Engineer: What is the target?

Analyst: A galectin from the fish Channa argus, possibly just one domain of it. Galectins are sugar-binding proteins built from beta sheets. All structures and binding effects discussed here are computed predictions, and none is a measurement.

Engineer: We start from a 78-residue minibinder.

Target sequence: MLKTTFRAGQTLTIGGVPTLKAEDFSVNICTDDNNIALHVNPRFQYHDDKKKVVFNSCQGGSWEQEIREGEFPFFHGTEFKIVIKFNGKDFVVTFSDGTNVVFLNRIGLEEYPFINIHGDCSITSFNIV

Starting binder sequence: MDTLVIRSDAFNIVFEYSEDDGNPTLSLSIQLYADVDEDDTETEEYIFRTPNGDVFLFNLSYEGGSLTLDIEEIEEEQ

A model of the two together, with the target as the first chain:
């Protein structure tokens, strides 16, 4: 029996289109709703944030230290790709403009069974290899 | 309430569509099961219709531990 979880060595590719009125959306790699290893959150508008991509993790229901580096390569109504390579110790998140952000696997598991994409976008493709 | 649920031995996919003040909100949740036979293959198509008349074609492919889902908005023939 082989596992089909998202595992170290695999790459997740997500294609989508932010809605015309999009405020934000997120991609989440998790064990459950309270334990999120990678939260990638493009924010067109969210409280005081405008055109920022926020990265974080959540353990035991408590959010940890945000990472806010990188560009904002998202546009309303325009297709994006988010590529997430899971290396075990970290995730390398690559956006449509070819830029990337390295985010540590703070939870430290070698596999994650739950992937959630939520918010103001249409999803056009989802691929794990 | 607009929900599509796709269940198999390899995964459980829940797609939810809602609309708040003219702004669509989507949720795609995928649970991957750990005890699936690697040799399983599956290709399926699903049609999802929203109350607003939007129609989505889901093309699902599972092969050798790889999951691919393509979602395309299509025009309804009527």
């Amino acid at each position: 029996m082989l596992k089909t979880t998202f595992r170290a060595g695999q790459t997740l590719t997500i294609g989508g289109v932010p809605t015309l009125k999009a405020e934000d959306f997120s991609v989440n790699i998790c064990t459950d709703d309270n334990n999120i290893a990678l939260h990638v959150n493009p924010r067109f508008q969210y409280h005081d944030d405008k055109k920022k991509v926020v990265f974080n993790s959540c353990q035991g229901g408590s959010w940890e230290q945000e990472i806010r580096e990188g560009e904002f390569p998202f546009f309303h109504g325009t297709e994006f790709k988010i590529v997430i390579k899971f290396n075990g110790k970290d995730f390398v998140v690559t956006f449509s403009d070819g830029t990337n952000v390295v985010f540590l696997n703070r939870i430290g598991l070698e596999e994650y069974p739950f992937i959630n994409i939520h918010g103001d976008c249409s999803i056009t493709s989802f691929n794990i290899v | 309430m607009d929900t599509l649920v796709i269940r198999s031995d390899a995964f459980n996919i829940v797609f939810e569509y809602s609309e708040d003040d003219g702004n669509p909100t989507l949720s795609l949740s995928i649970q991957l099961y750990a005890d699936v036979d690697e040799d399983d293959t599956e290709t399926e198509e699903y049609i999802f219709r929203t109350p607003n008349g939007d129609v989505f074609l889901f093309n699902l492919s599972y092969e050798g531990g790889s999951l691919t889902l393509d979602i395309e908005e299509i025009e309804e023939e009527q």

Where does it sit?

Analyst: Along the target's terminal segments. Binder strand 3 pairs through its backbone with target Pro113, Ile115 and Ile117, and strand 6 with target Thr124, Phe126 and Ile128. The loop after strand 3 meets target Thr4. This design is our first template.

Engineer: What does p.Leu32Asp + p.Tyr33Asn + p.Asp70Gln do?

Analyst: It scores below the template, with no reliable placement on the target. In the template, binder Leu32 rests against target Thr4, Thr5 and Phe6, Tyr33 hydrogen-bonds to Thr4 through its backbone, and Asp70 grazes Thr124 and Ser125. Burying a charge in place of leucine is plausibly costly, but the changes are not separated.

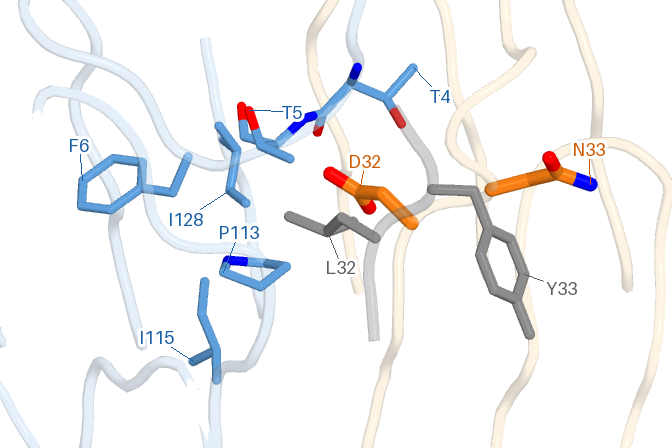
Binder p.Leu32Asp + p.Tyr33Asn laid onto the earlier pose near target Thr4, Thr5 and Phe6, with old side chains gray, new ones orange and target residues blue. Dashes in these pictures mark polar contacts in a single prediction; only those that persist from model to model count as bonds in the text.

Engineer: And p.Leu67Ala + p.Leu69Ala?

Analyst: Predicted binding is weaker, and the docking is uncertain. These strand 6 leucines pair with target Ile128 and Phe126 through their backbones. Alanine can make the same bonds, so the lost hydrophobic bulk probably supports the strand or its fit.

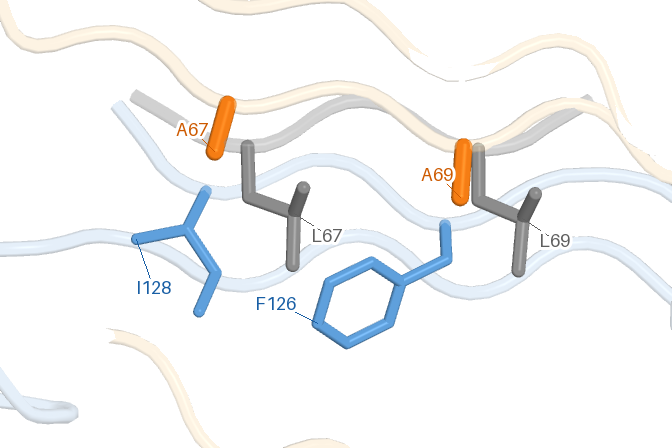
Binder p.Leu67Ala + p.Leu69Ala beside target Phe126 and Ile128.

Engineer: What about p.Thr25Lys?

Analyst: Computed binding goes up, and this variant becomes the template. Binder Thr25, in strand 3, only brushes target Gly119 and Asp120. Lysine lies against Asp120 and forms a salt bridge with it. The gain belongs to this lone change, probably through its reach and complementary charge.

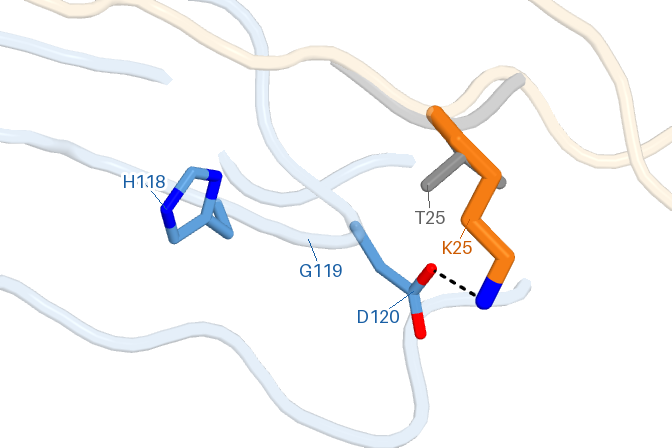
Binder p.Thr25Lys beside target His118, Gly119 and Asp120.

Engineer: How does p.Ala10Met + p.Leu28Ile + p.Ile30Tyr fare?

Analyst: Far below the template. The binder shifts, and position 10 loses its backbone bond to target Thr4. Binder Leu28 pairs with target Ile117 and nestles against Ile117 and Ile123, whereas isoleucine hardly reaches them. Tyr30 touches target Phe126 and Ile128 but loses the pairing with Ile115. The altered shapes may pry strand 3 away.

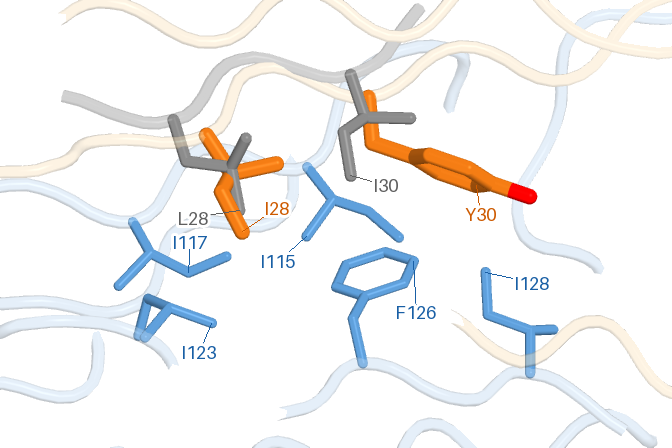
Binder p.Leu28Ile + p.Ile30Tyr among target Ile115, Ile117, Ile123 and Phe126.

Engineer: Next is p.Gln31His + p.Leu32Gly + p.Tyr62His.

Analyst: Predicted binding is greatly reduced. Binder His31 still meets target Phe114. Gly32 keeps the backbone pairing with target Pro113 but has no side chain to cover Thr4 and Thr5, and His62 in strand 5 loses tyrosine's contact with Thr4. Uncovering this patch is a likely cause.

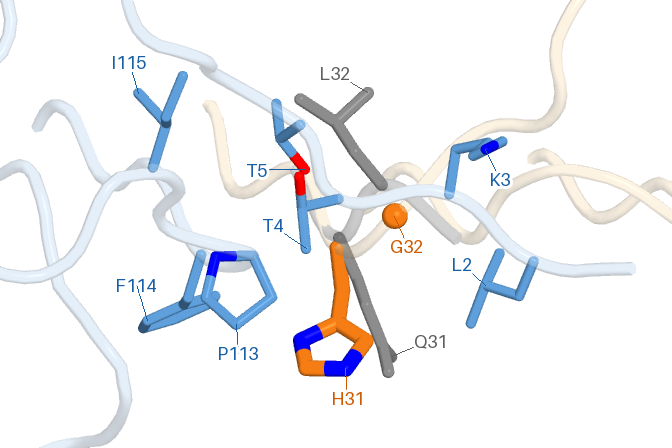
Binder p.Gln31His + p.Leu32Gly near target Thr4, Thr5, Pro113 and Phe114.

Engineer: What happens with p.Ser27Trp + p.Ser29Thr + p.Tyr33Gln?

Analyst: Computed binding goes down. Binder Trp27 trades serine's hydrogen bond to target His118 for contact with His118 and Asn116, and Thr29 gains a bond to Asn116. Gln33, however, loses the backbone bonds to target Thr4. The losses seem to outweigh the additions.

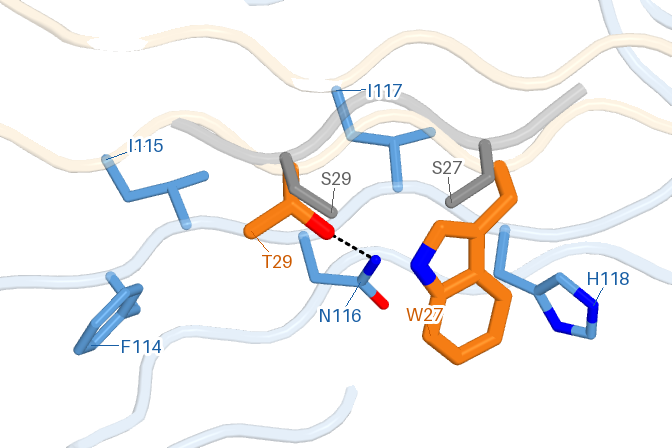
Binder p.Ser27Trp + p.Ser29Thr beside target Asn116 and His118.

Engineer: And p.Tyr33Phe + p.Gly64Ser?

Analyst: This scores above the template and replaces it. Binder Phe33 keeps the backbone bonds to target Thr4, so the tyrosine hydroxyl looks dispensable. Loop residue 64 goes from grazing target Leu2 to having no lasting contact. The contacts do not explain the gain.

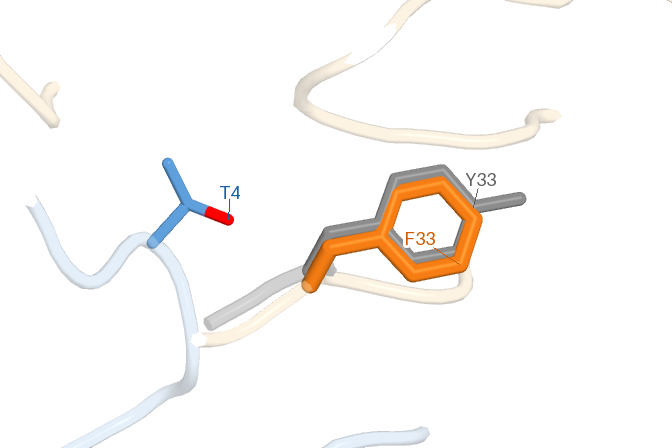
Binder p.Tyr33Phe beside target Thr4.

Engineer: What of p.Asn23Glu + p.Gln31Arg + p.Asp35Tyr?

Analyst: Predicted binding is weaker. Binder Asn23 hydrogen-bonds to target Thr19 and Asp120, while glutamate lies against Thr19 and Leu20 and bonds to the Leu20 backbone. Arg31 retains contact with target Phe114, and Tyr35 settles against Met1. Binder Asp20 also comes near target Asp120, a possible repulsion, but no single culprit emerges.

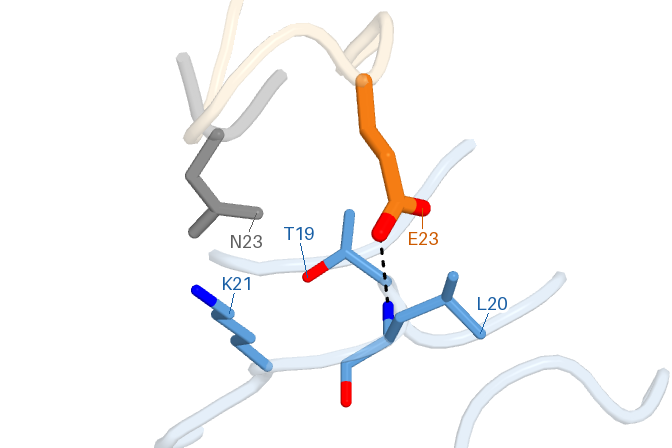
Binder p.Asn23Glu near target Thr19, Leu20 and Lys21, with the old binder laid onto the new pose.

Engineer: How about p.Ile30Val + p.Leu67Tyr + p.Asp70Ser?

Analyst: Computed binding drops sharply. Binder Val30 preserves the contacts with target Ile115 and Phe126, and position 70 remains marginal. Tyr67 reaches across to hydrogen-bond with target Thr4, while binder Ala10 and Val36 lose their backbone bonds to Thr4 and Leu2. The bulky ring may disturb the target's N-terminal segment.

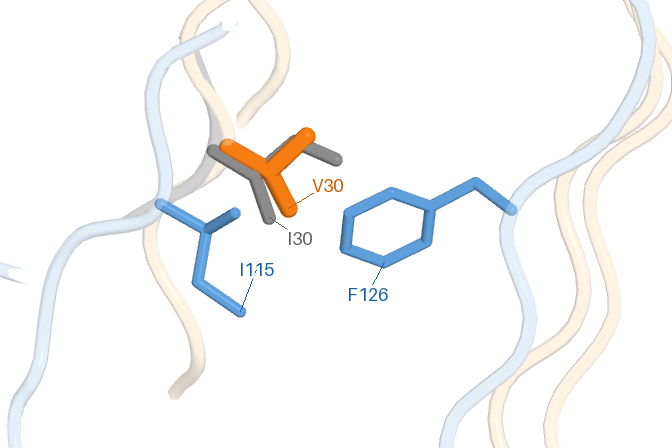
Binder p.Ile30Val beside target Ile115 and Phe126.

Engineer: And p.Gln31Ile + p.Leu67Met?

Analyst: Predicted binding is much weaker. Binder Ile31 still touches target Phe114, and Met67 keeps the pairing with Ile128 while adding a backbone bond to Asn127. Yet binder Ala10 and Leu32 both lose contact with target Thr4. Leucine's shape may matter at 67, though Ile31 could contribute.

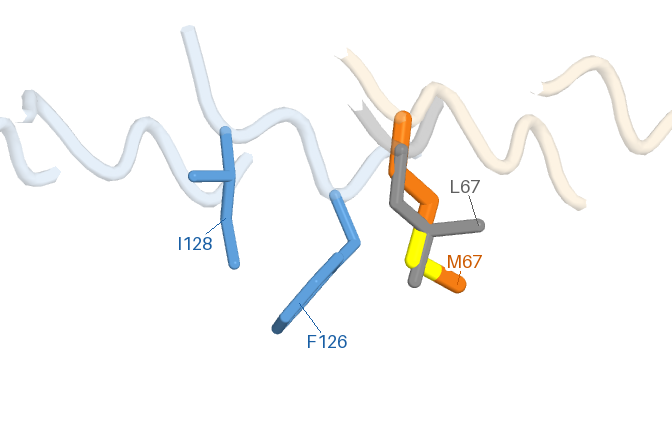
Binder p.Leu67Met beside target Phe126 and Ile128.

Engineer: What does p.Ile30Phe + p.Asp70Tyr give?

Analyst: It scores far below the template, and no dependable complex emerges. Binder Ile30 pairs with target Ile115 and fits against Phe126, while Asp70 is peripheral. As with tyrosine earlier, a ring at 30 may be too large, although neither case isolates it.

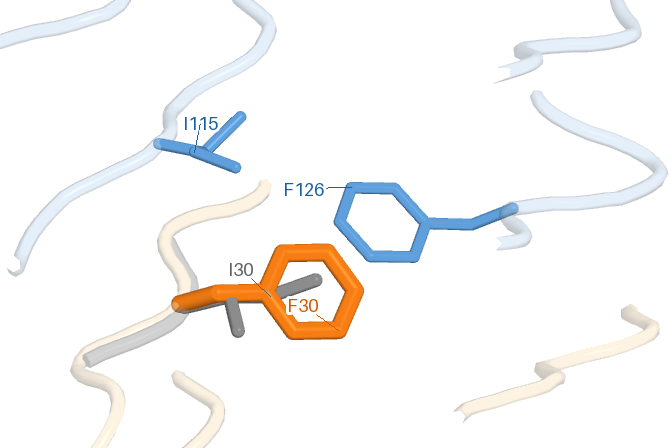
Binder p.Ile30Phe beside target Ile115 and Phe126.

Engineer: Then p.Asn23Asp + p.Val36Phe?

Analyst: Predicted binding is essentially unchanged, so the template stays. Binder Phe36 extends valine's contact with target Leu2 to Lys3 and Thr4. Asp23 swaps its bonds to target Thr19 and Asp120 for one to the Leu20 backbone. Binder Asp21 gains a salt bridge to target Lys21, but Leu26 loses its pairing with Gly119. These may cancel out.

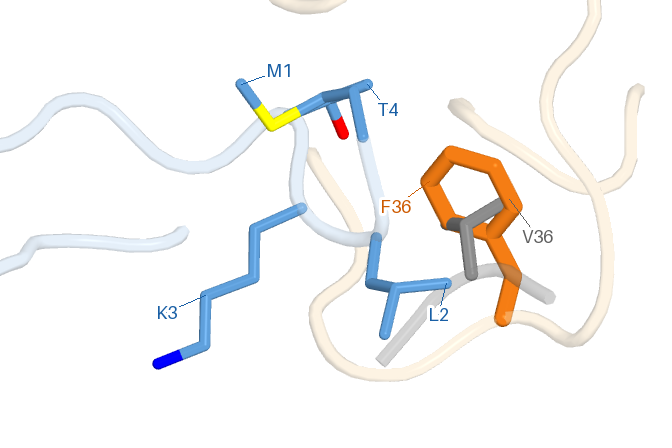
Binder p.Val36Phe beside target Leu2, Lys3 and Thr4.

Engineer: What about p.Phe33Leu + p.Ala34Glu + p.Ile71Thr?

Analyst: Computed binding falls steeply, and the binder's position is uncertain. In the template, binder Phe33 bonds to target Thr4, Ala34 skims the same segment, and Ile71 pairs with Thr124 while leaning on Ile123. Losing the ring or the hydrophobic strand contact could be responsible, as could the added charge.

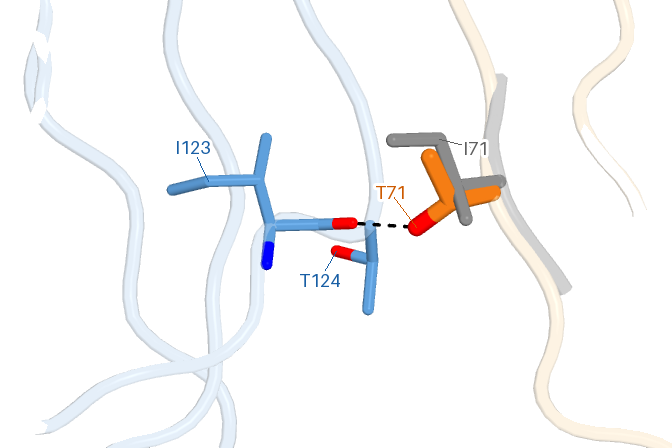
Binder p.Ile71Thr beside target Ile123 and Thr124.

Engineer: And p.Asn23Glu + p.Glu44Ala + p.Thr68Asn?

Analyst: Predicted binding is improved, making this the template. Binder Glu23 gives up the bond to target Asp120 but bonds to Thr19 and the backbones of Leu20 and Lys21. Asn68 keeps threonine's bond to target Asn127, and position 44 is off the interface. Binder Leu28 and Leu67 gain contact with target Phe126. Glu23 and the close approach of binder Asp20 to target Asp120 also occur in a weaker variant, so neither decides the outcome alone.

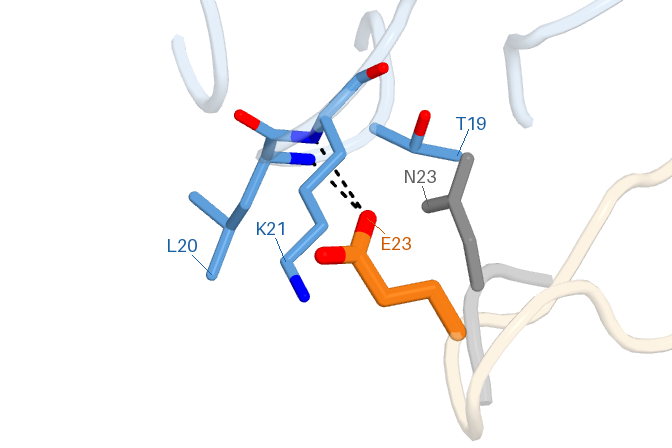
Binder p.Asn23Glu near target Thr19, Leu20 and Lys21, with the old binder laid onto the new pose.

Engineer: How does p.Ile30Val + p.Gln31Leu compare?

Analyst: It scores level with the template and is not kept. Binder Val30 retains the contacts with target Ile115 and Phe126. Leu31 touches target Pro113 as well as Phe114, with no evident benefit.

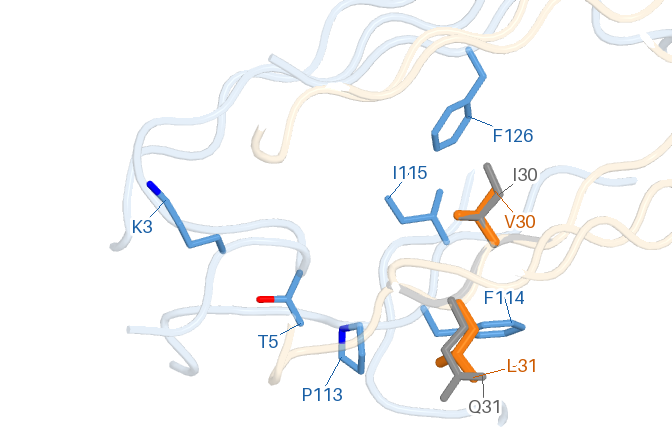
Binder p.Ile30Val + p.Gln31Leu near target Pro113, Phe114, Ile115 and Phe126.

Engineer: And p.Ile30Val + p.Asp37Pro?

Analyst: Computed binding holds about steady, leaving the template in place. Binder Val30 again preserves its contacts, and loop residue 37 goes from no contact to brushing target Met1. Valine looks tolerated, which points to Tyr67 or Ser70 in the earlier sharp drop.

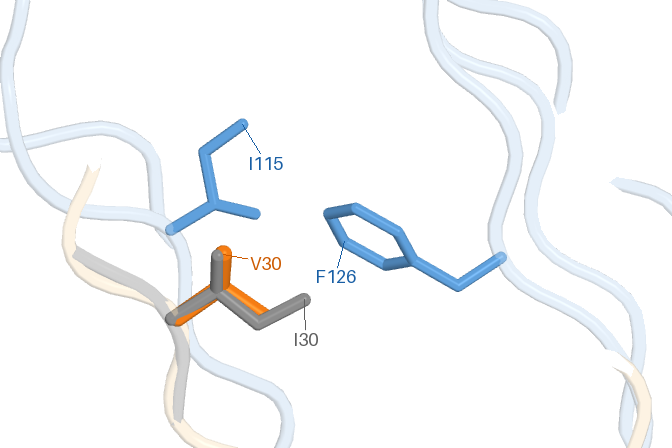
Binder p.Ile30Val beside target Ile115 and Phe126.

Engineer: What about p.Ile30Val + p.Phe58Ile + p.Asp70Thr?

Analyst: Predicted binding is stronger, and this becomes the template. Binder Val30 keeps its contacts, position 58 in strand 5 stays clear of the target, and Thr70, like aspartate, only skims target Thr124 and Ser125. Elsewhere, binder Leu69 gains contact with target Phe126, and Lys25 bonds to the Gly119 backbone. Since the previous valine variants are neutral, an indirect effect of Ile58 or strand-favoring Thr70 seems likely.

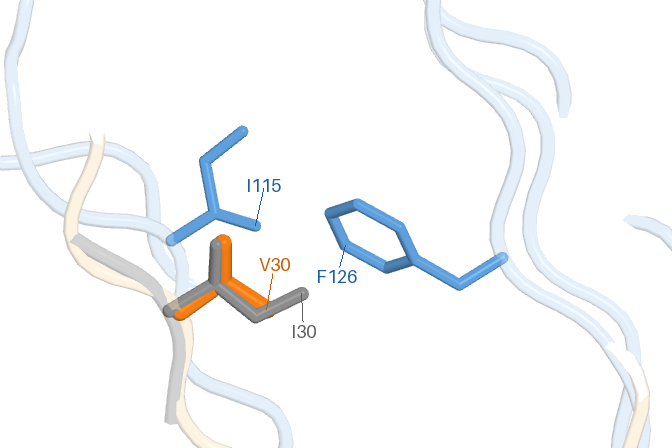
Binder p.Ile30Val beside target Ile115 and Phe126.

Engineer: And p.Tyr62Phe + p.Ser66Ala + p.Glu77Ala?

Analyst: Predicted binding is about the same, so these changes are left out. Binder Phe62 meets target Thr4 as tyrosine does, suggesting the ring suffices. Position 66 still only grazes target Ile128 and Val129, and 77 remains away from the interface.

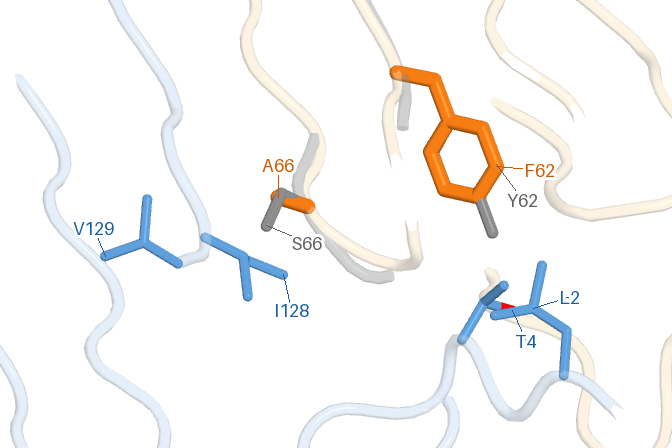
Binder p.Tyr62Phe + p.Ser66Ala near target Thr4, Ile128 and Val129.

Engineer: Which design is best overall?

Analyst: The current template, which scores far above the start and has a confidently predicted interface. It carries p.Asn23Glu + p.Thr25Lys + p.Ile30Val + p.Tyr33Phe + p.Glu44Ala + p.Phe58Ile + p.Gly64Ser + p.Thr68Asn + p.Asp70Thr.

Final binder sequence: MDTLVIRSDAFNIVFEYSEDDGEPKLSLSVQLFADVDEDDTETAEYIFRTPNGDVFLINLSYESGSLNLTIEEIEEEQ

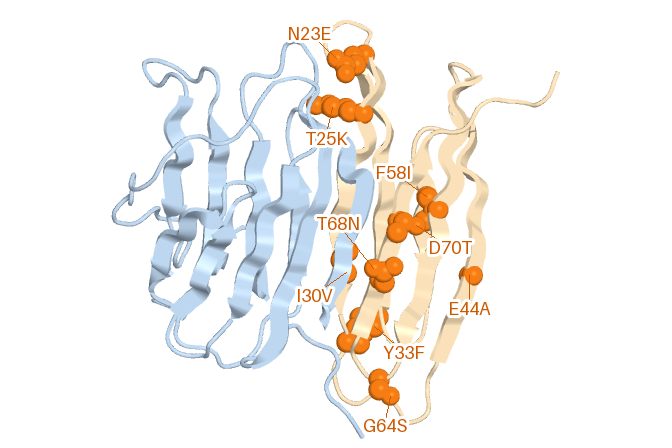
The whole final complex, with the target pale blue, the binder pale orange and side chains that differ from the start as orange spheres.

Engineer: So what does this target want from a binder?

Analyst: The predictions favor backbone pairing along both target strands, backed by aliphatic side chains: leucine at binder 28, 67 and 69, valine or isoleucine at 30, and isoleucine at 71, around target Ile117, Ile123 and Phe126. Near target Thr4, they favor binder Leu32 and aromatic rings at 33 and 62. At the polar end, binder Lys25 facing target Asp120 is the one gain traced to a single change, while Glu23 and Asn68 supply hydrogen bonds to the Leu20 loop and Asn127.

They disfavor rings at binder 30, replacing Leu67, and stripping hydrophobic bulk from 32, 69 or 71. Those warnings come from combined changes, so they are inferences. Extra contacts are not enough either: several variants add them while loosening the hold on target Thr4, and their predicted binding falls.